User: The target is a bacterial transcriptional regulator of the BolA family.

Target sequence: MELRERIENRLRDKLAAERVEIVDESHLHVGHEGARGGGGHLRAVIVSDRFAGQSAVERQRMVYGVLADEMKAEIHALSMQTLTPDEWNQQD

Starting nanobody (VHH) binder: EVQLVESGGGVVQPGGSLRLSCVASRITVSESIMAWYRQTPGNQRDWLATIVTDTQLIYADSVKGRFTVSRDNAKNTVYLQMNSLRPEDTALYYCRDMVNQYWGQGTLVTVSS

Computed backbone of the complex, before any changes:
């Protein structure tokens, strides 16, 4: 199973995330000619009711907790936006 | 705006040690997630370590066992203790506030025999 798919499944399962969007940003780094491990630079948008009442740092800590194994081995960089469904809908 | 100022870089022999500091202003490091990266010329910044909480510290495989991230909340400072340094550790080292997406200016570490 692909890394992005595993991350997505973990977030849906463990955080009841209703939306998970993951983009591999490794190829967006100009001048990266000696890349050794592609796919480790990820950007995520995660929408979950479980973020309600949590600060930005608390939300991101929840994600790091769920992905602890993947962060140790396969994720080189993770940028994230963590939203409730209400917050996601208000962006429009 | 948020400022992150790294220091402690320098020239060191292989096998040596250095401790880098990252002093933050306009944020509280204990209320954020702080990370260290490094960059060699012509390459993207490589992630090294993240301090998520005092008890959740995450390291890249390339530095596990040699580097330790820590923080001193009273000084609003994050540290990177680097031991057993090798020439391939030569790079510009940055700290980053992962929650607010700010970078420091970098501090240069040169490991040469």

Where is the binding site?

Expert: It spans a helical face of the target, including V57, Q60, R61 and Y64, and neighboring strands and loops carrying H41, R43, H76 and S79. The nanobody meets it with all three CDR loops and part of its framework. Numbering is sequential along each chain, with no antibody scheme. All structures here are computer models, and the effects on binding are predicted from them rather than measured.

User: The first trial makes two changes in the binder, S32->D and V52->Q. What happens?

Expert: S32 in CDR1 and V52 in CDR2 both hydrogen-bond through their backbones to target R61, and V52 rests against target Y64. The pair is predicted to be very damaging. No reliable binding arrangement emerges. The new side chains may disturb the loops around R61, though neither can be blamed individually.

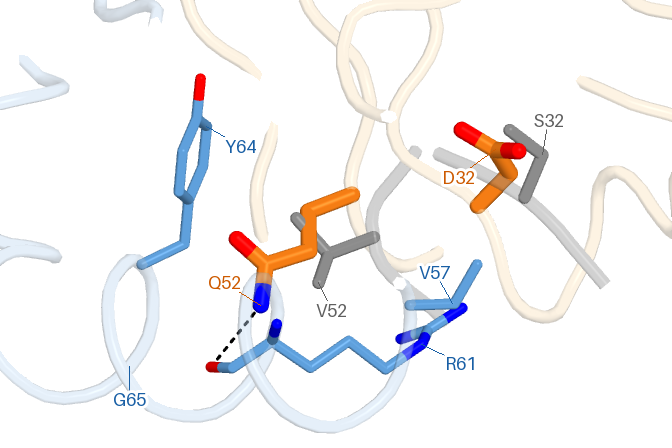
Binder changes S32->D and V52->Q, with old side chains gray and new ones orange, beside target V57, R61, Y64 and G65 in blue. Throughout, dashed lines are the polar contacts of just the one model drawn; a bond that most other predictions lack is treated as absent in the text.

User: What about I33->V with I58->L?

Expert: I33 in CDR1 lies against target Q60, R61 and Y64, and I58 in CDR2 against target Y64 and M71. Together these changes are predicted to be severely damaging, leaving the binder's placement uncertain. Both retain hydrophobic character, which suggests that exact shape matters at one position or both.

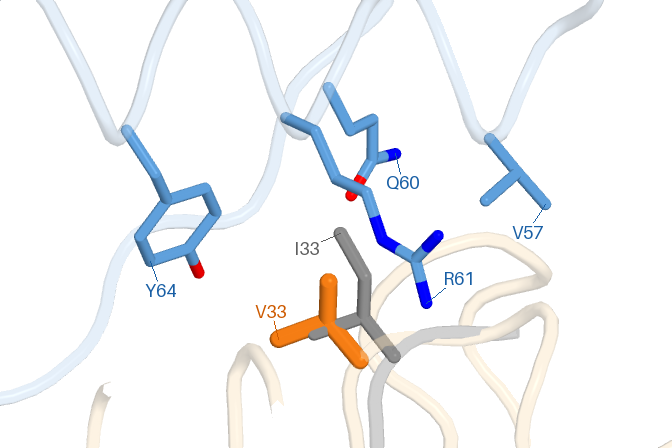
I33->V beside target V57, Q60, R61 and Y64.

User: How does Y59->F fare?

Expert: Y59 in CDR2 only grazes target K72. The change is predicted to be tolerated, with no real gain, so the starting design stays. Phenylalanine makes no consistent target contact, and the lost hydroxyl probably contributes little.

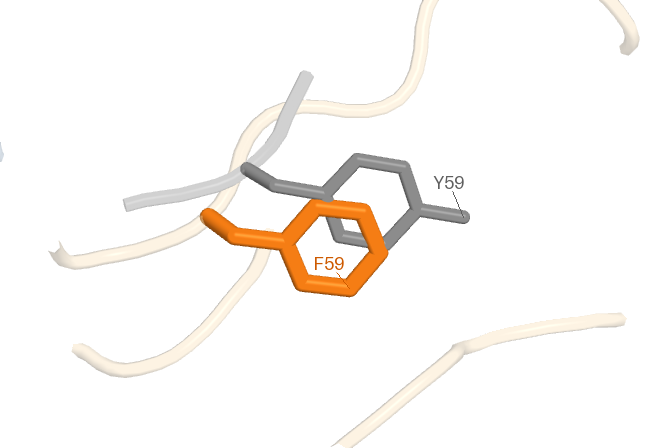
Y59->F, with no target residue near enough to draw.

User: And V99->A?

Expert: V99 in CDR3 sits against target A56 and V57. Shortening it is predicted to be highly damaging, and the model finds no dependable fit. Alanine is probably too small to cover this hydrophobic patch.

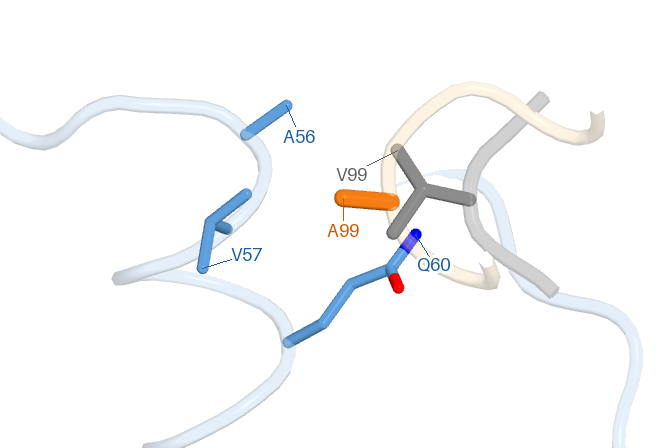
V99->A beside target A56, V57 and Q60.

User: What does Q56->V do?

Expert: Q56 in CDR2 hydrogen-bonds to the backbone of target Y64. Valine here is predicted to be very damaging, with no convincing complex. Its short, branched side chain cannot make that bond and may lack the reach to compensate by packing.

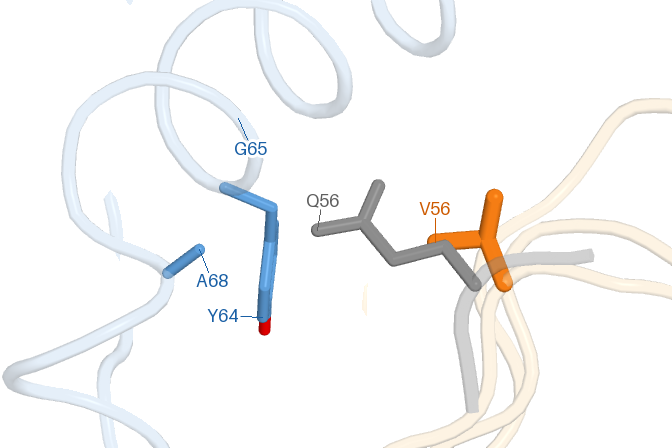
Q56->V overlaid on the earlier pose, near target Y64, G65 and A68.

User: What about S32->P with I33->F?

Expert: The backbone of binder S32 bonds to target R61, while I33 contacts target Q60, R61 and Y64. This pair is predicted to be severely damaging, and the binder cannot be placed reliably. Proline could distort CDR1, the aromatic ring could crowd the helix, or both.

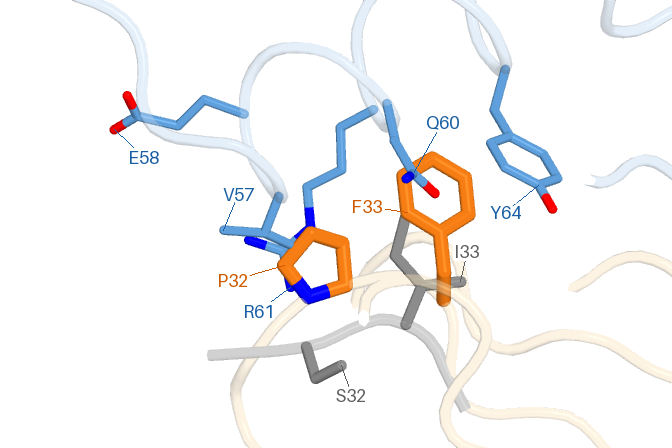
S32->P and I33->F overlaid on the earlier pose, near target V57, E58, Q60, R61 and Y64.

User: How about T53->S with Q101->E?

Expert: T53 in CDR2 leans on target R61, and Q101 in CDR3 just brushes target S79. The combination is predicted to be advantageous, and both changes enter the best design so far. S53 keeps the R61 contact, while E101 forms a salt bridge with target R43. That pairing of opposite charges is a plausible reason, although this trial does not separate the changes.

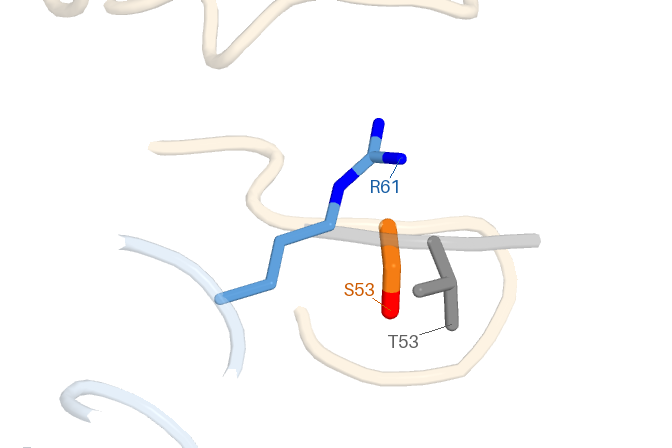
T53->S beside target R61.

User: On that design, what do S32->M and V99->D do?

Expert: Binder S32 still has its backbone bond to target R61, and V99 covers target A56 and V57. Replacing both is predicted to be highly damaging. No trustworthy arrangement results. Burying aspartate's charge against a nonpolar patch is likely costly, and methionine may add trouble of its own.

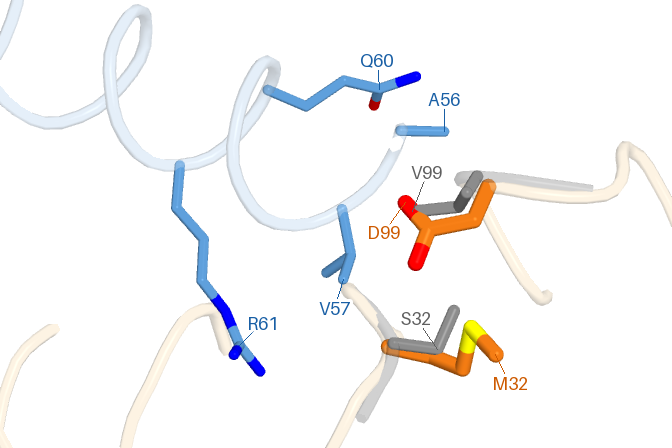
S32->M and V99->D overlaid on the earlier pose, near target A56, V57, Q60 and R61.

User: And E31->I with V52->Y?

Expert: E31 in CDR1 lightly touches target V57 and R61. V52 nestles against target R61 and Y64, with its backbone bonded to R61. These changes are predicted to be very damaging, and the docking becomes uncertain. Tyrosine may be too large for valine's space, though a cost from losing the glutamate cannot be excluded.

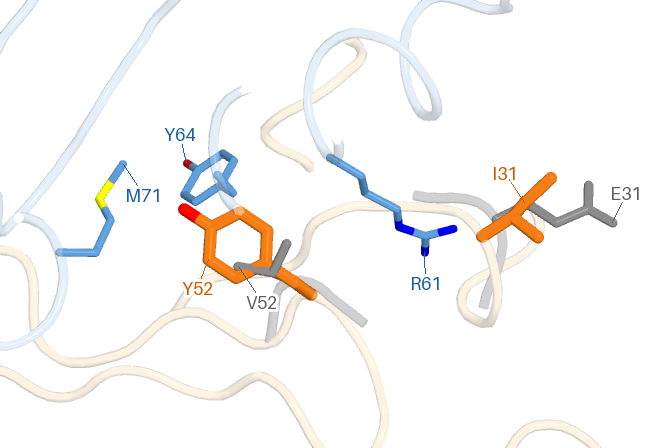
E31->I and V52->Y overlaid on the earlier pose, near target R61, Y64 and M71.

User: What happens with M98->E?

Expert: M98 in CDR3 makes only glancing contact with target Q60, Y64 and L78. Glutamate is predicted to be advantageous and joins the best design so far. It touches the same residues just as lightly, so local contacts do not explain the gain.

Elsewhere, hydrogen bonds appear between binder Q44 and the target E25 backbone, the binder R45 backbone and target H41, and binder D46 and target H76. Target R61 loses its bond to the backbone of binder S30, but is also no longer close to the positive charge of binder R71. A small resettling of the interface may be responsible.

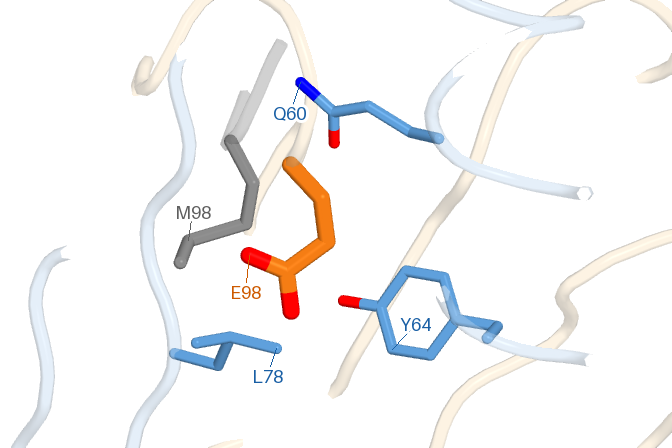
M98->E beside target Q60, Y64 and L78.

User: How do V52->W and V99->Q fare?

Expert: Binder V52 contacts target R61 and Y64, and V99 now meets target A56, V57 and Q60. The pair is predicted to be severely damaging, with no well-defined complex. Tryptophan's bulk or glutamine's length and polarity could each spoil a snug valine contact.

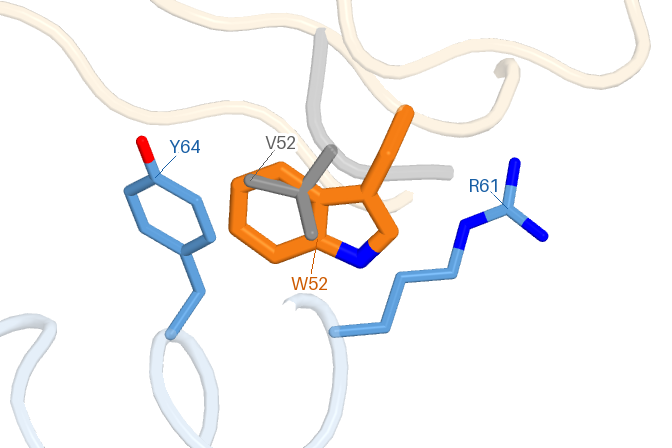
V52->W overlaid on the earlier pose, near target R61 and Y64.

User: What about E31->Q with I33->W?

Expert: Binder E31 skims target V57 and R61, while I33 fits among target V57, Q60, R61 and Y64. This trial is predicted to be highly damaging, and the binder finds no clear seat. Crowding by tryptophan seems likely, though its effect is not isolated.

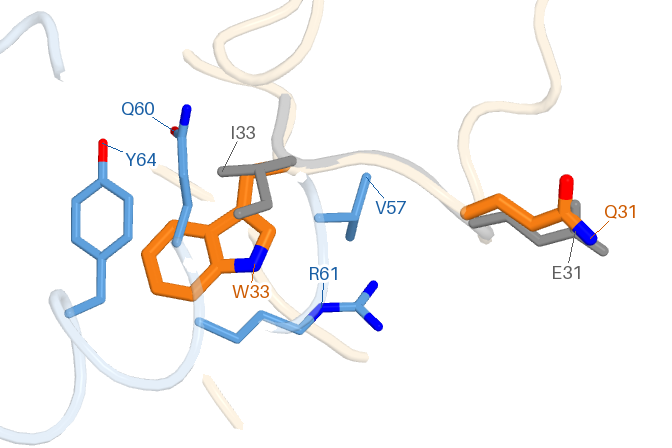
E31->Q and I33->W overlaid on the earlier pose, near target V57, Q60, R61 and Y64.

User: And Q56->L with E101->G?

Expert: In the best design so far, Q56 only brushes target Y64, G65 and A68, and E101 forms the salt bridge with target R43. Changing both is predicted to be very damaging. L56 grazes Y64 and G65, while G101 has no lasting target contact. Hydrogen bonds from binder D46 to target H76 and binder R96 to target S79 also vanish, as does V99's contact with target A56. Losing the salt bridge and loosening CDR3 with glycine could account for this.

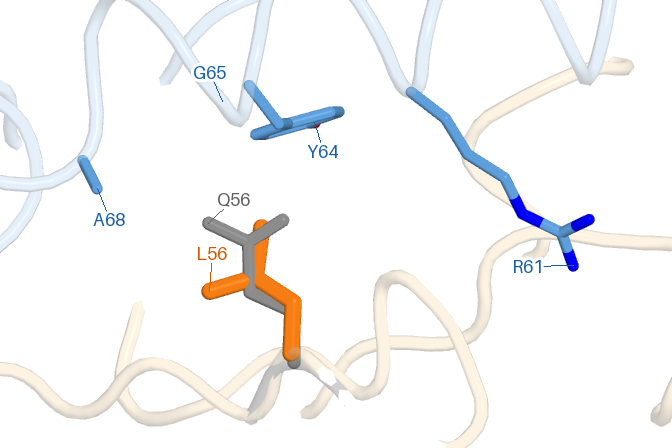
Q56->L beside target R61, Y64, G65 and A68.

User: What do I58->A and Y59->H do?

Expert: Binder I58 presses against target Y64 and M71, and Y59 just reaches target K72. The combination is predicted to be strongly damaging. H59 keeps that faint touch, but A58 makes no consistent contact. Binder V99 also loses its packing with target A56 and Q60, and Q44 its bond to target E25. Removing isoleucine's hydrophobic bulk may unsettle the wider interface.

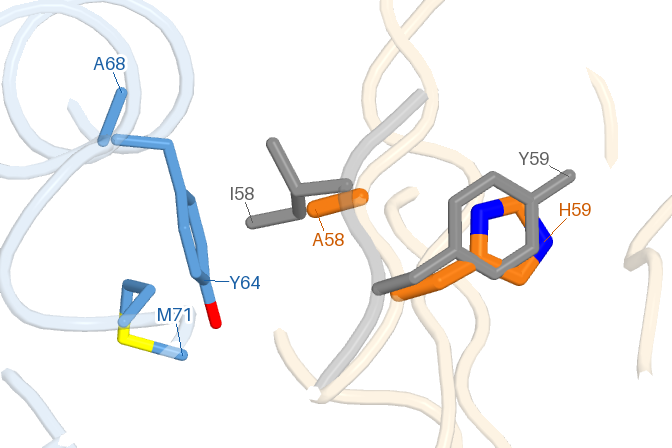
I58->A and Y59->H with target Y64, A68 and M71.

User: What about Q56->L alone?

Expert: Binder Q56 lies at the fringe of target Y64, G65 and A68. Leucine is predicted to be tolerated, with essentially no effect, and is not kept. It touches Y64 and G65 only lightly. This points to E101->G as the source of the damage when the two are combined.

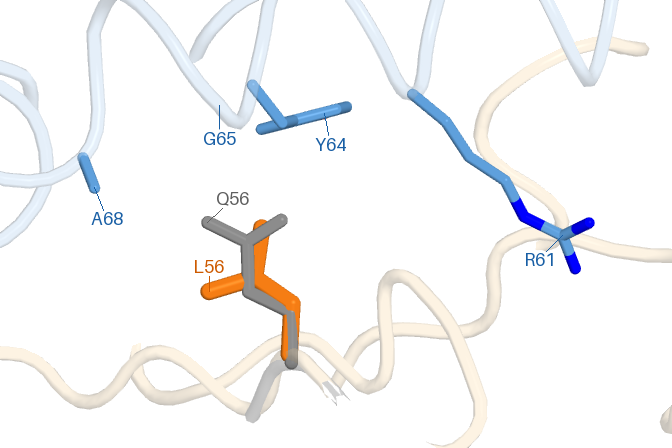
Q56->L near target R61, Y64, G65 and A68.

User: And I33->F alone?

Expert: Binder I33 is surrounded by target V57, Q60, R61 and Y64. Phenylalanine is predicted to be severely damaging, leaving no credible placement. The ring is therefore harmful even without a neighboring proline, probably because the space is too tight.

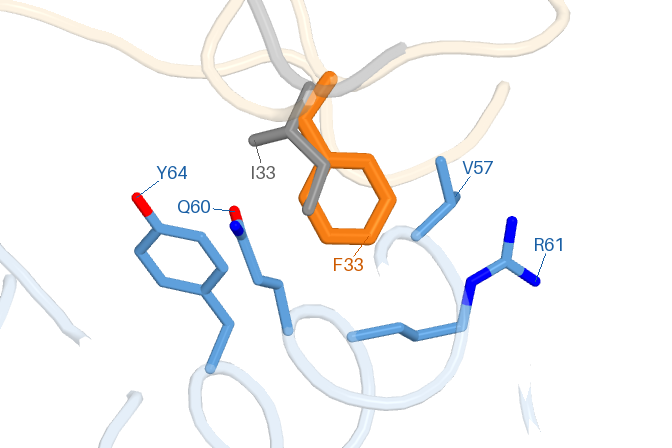
I33->F beside target V57, Q60, R61 and Y64.

User: How does Q56->S with V99->I fare?

Expert: Binder Q56 skims target Y64, G65 and A68, and V99 rests on target A56, V57 and Q60. The pair is predicted to be damaging, though less so than the other setbacks. S56 has no steady partner, while I99 keeps valine's neighbors. Binder I33 loses its packing with target V57, and D46 its bond to target H76. The larger isoleucine may nudge the helix away, but serine could also contribute.

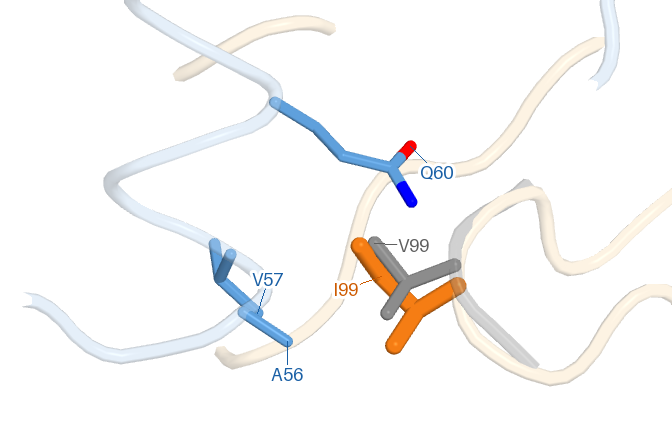
V99->I beside target A56, V57 and Q60.

User: What happens with S30->N and I58->F?

Expert: S30 in CDR1 scarcely reaches target R61, and I58 lies on target Y64 and M71. Together the changes are predicted to be very damaging. The N30 backbone bonds to R61 and F58 adds contact with target A68, but the binder shifts. Despite some other new contacts, its Y37 loses packing with target A77, its Q44 leaves target E25 and H41, and its R71 approaches the like charge of target R61. The ring may gain local contact at the expense of the overall fit.

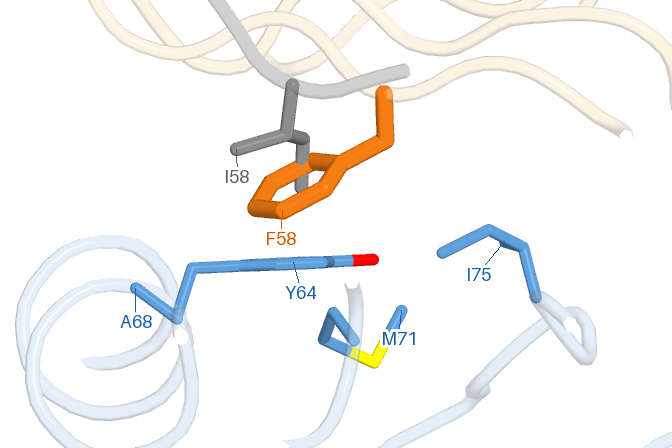
I58->F beside target Y64, A68, M71 and I75.

User: What about Q56->F with Y59->L?

Expert: Binder Q56 has marginal contact with target Y64, G65 and A68, as Y59 does with target K72. This pair is predicted to be advantageous, and both changes are kept. F56 settles against Y64, G65 and A68, while L59 still only grazes K72. Binder T50 now meets target Y64, and I58 trades target M71 for A68 and K72. Binder K64 also no longer sits near the like-charged target K72. The small glycine and alanine on the helix plausibly leave room for a flat ring, though the credit cannot be divided between the changes.

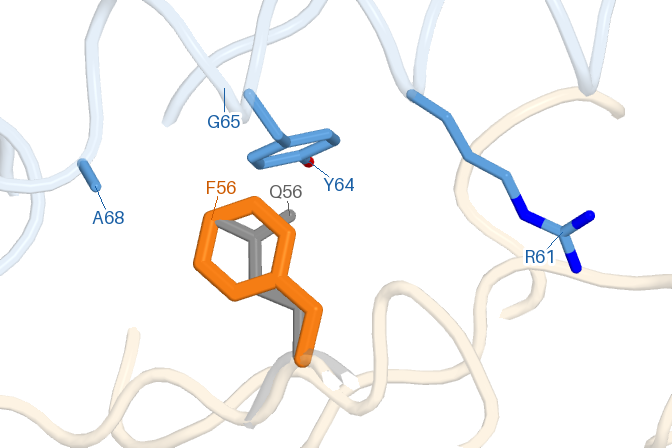
Q56->F beside target R61, Y64, G65 and A68.

User: Which design is best overall?

Expert: The one carrying T53->S, Q56->F, Y59->L, M98->E and Q101->E. Its predicted binding is far better than the starting design's, and its interface is modelled with confidence.

Final sequence: EVQLVESGGGVVQPGGSLRLSCVASRITVSESIMAWYRQTPGNQRDWLATIVSDTFLILADSVKGRFTVSRDNAKNTVYLQMNSLRPEDTALYYCRDEVNEYWGQGTLVTVSS

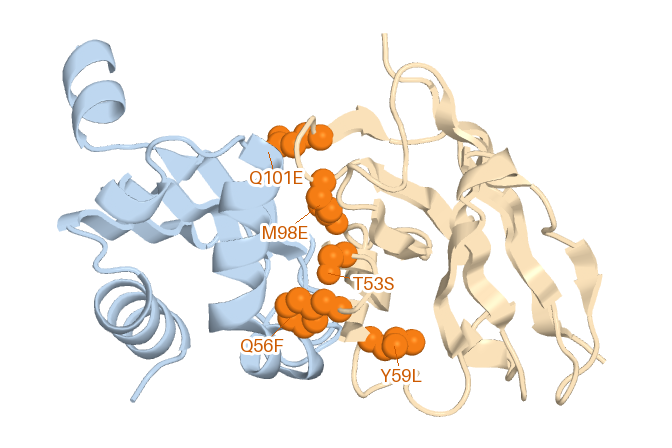
The whole final complex, with the target pale blue, the binder pale orange and side chains that differ from the start as orange spheres.

User: What does this target want from a binder?

Expert: The predictions favor compact, branched hydrophobic side chains against the target helix: binder I33, V52, I58 and V99. Size appears critical, since phenylalanine at 33 and alanine at 99 are each very damaging alone. The evidence for 52 and 58 comes only from paired changes. The backbones of binder S32 and V52 should stay positioned to hydrogen-bond with target R61.

Binder position 56 allows more variety. Valine is damaging where it replaces a hydrogen-bonding glutamine, but once that bond is absent, leucine is tolerated and phenylalanine is favored alongside L59. In CDR3, the predictions favor glutamate at 101, opposite target R43, and at 98, where the benefit seems indirect. Binder R96 bonds to target S79, and framework residues Y37, Q44, R45, W47 and D61 extend the interface beyond the CDRs.

The predictions argue against aromatic bulk at binder positions 33, 52 and 58, alanine at 58 or 99, polar side chains at 52 or 99, and giving up the salt bridge at 101.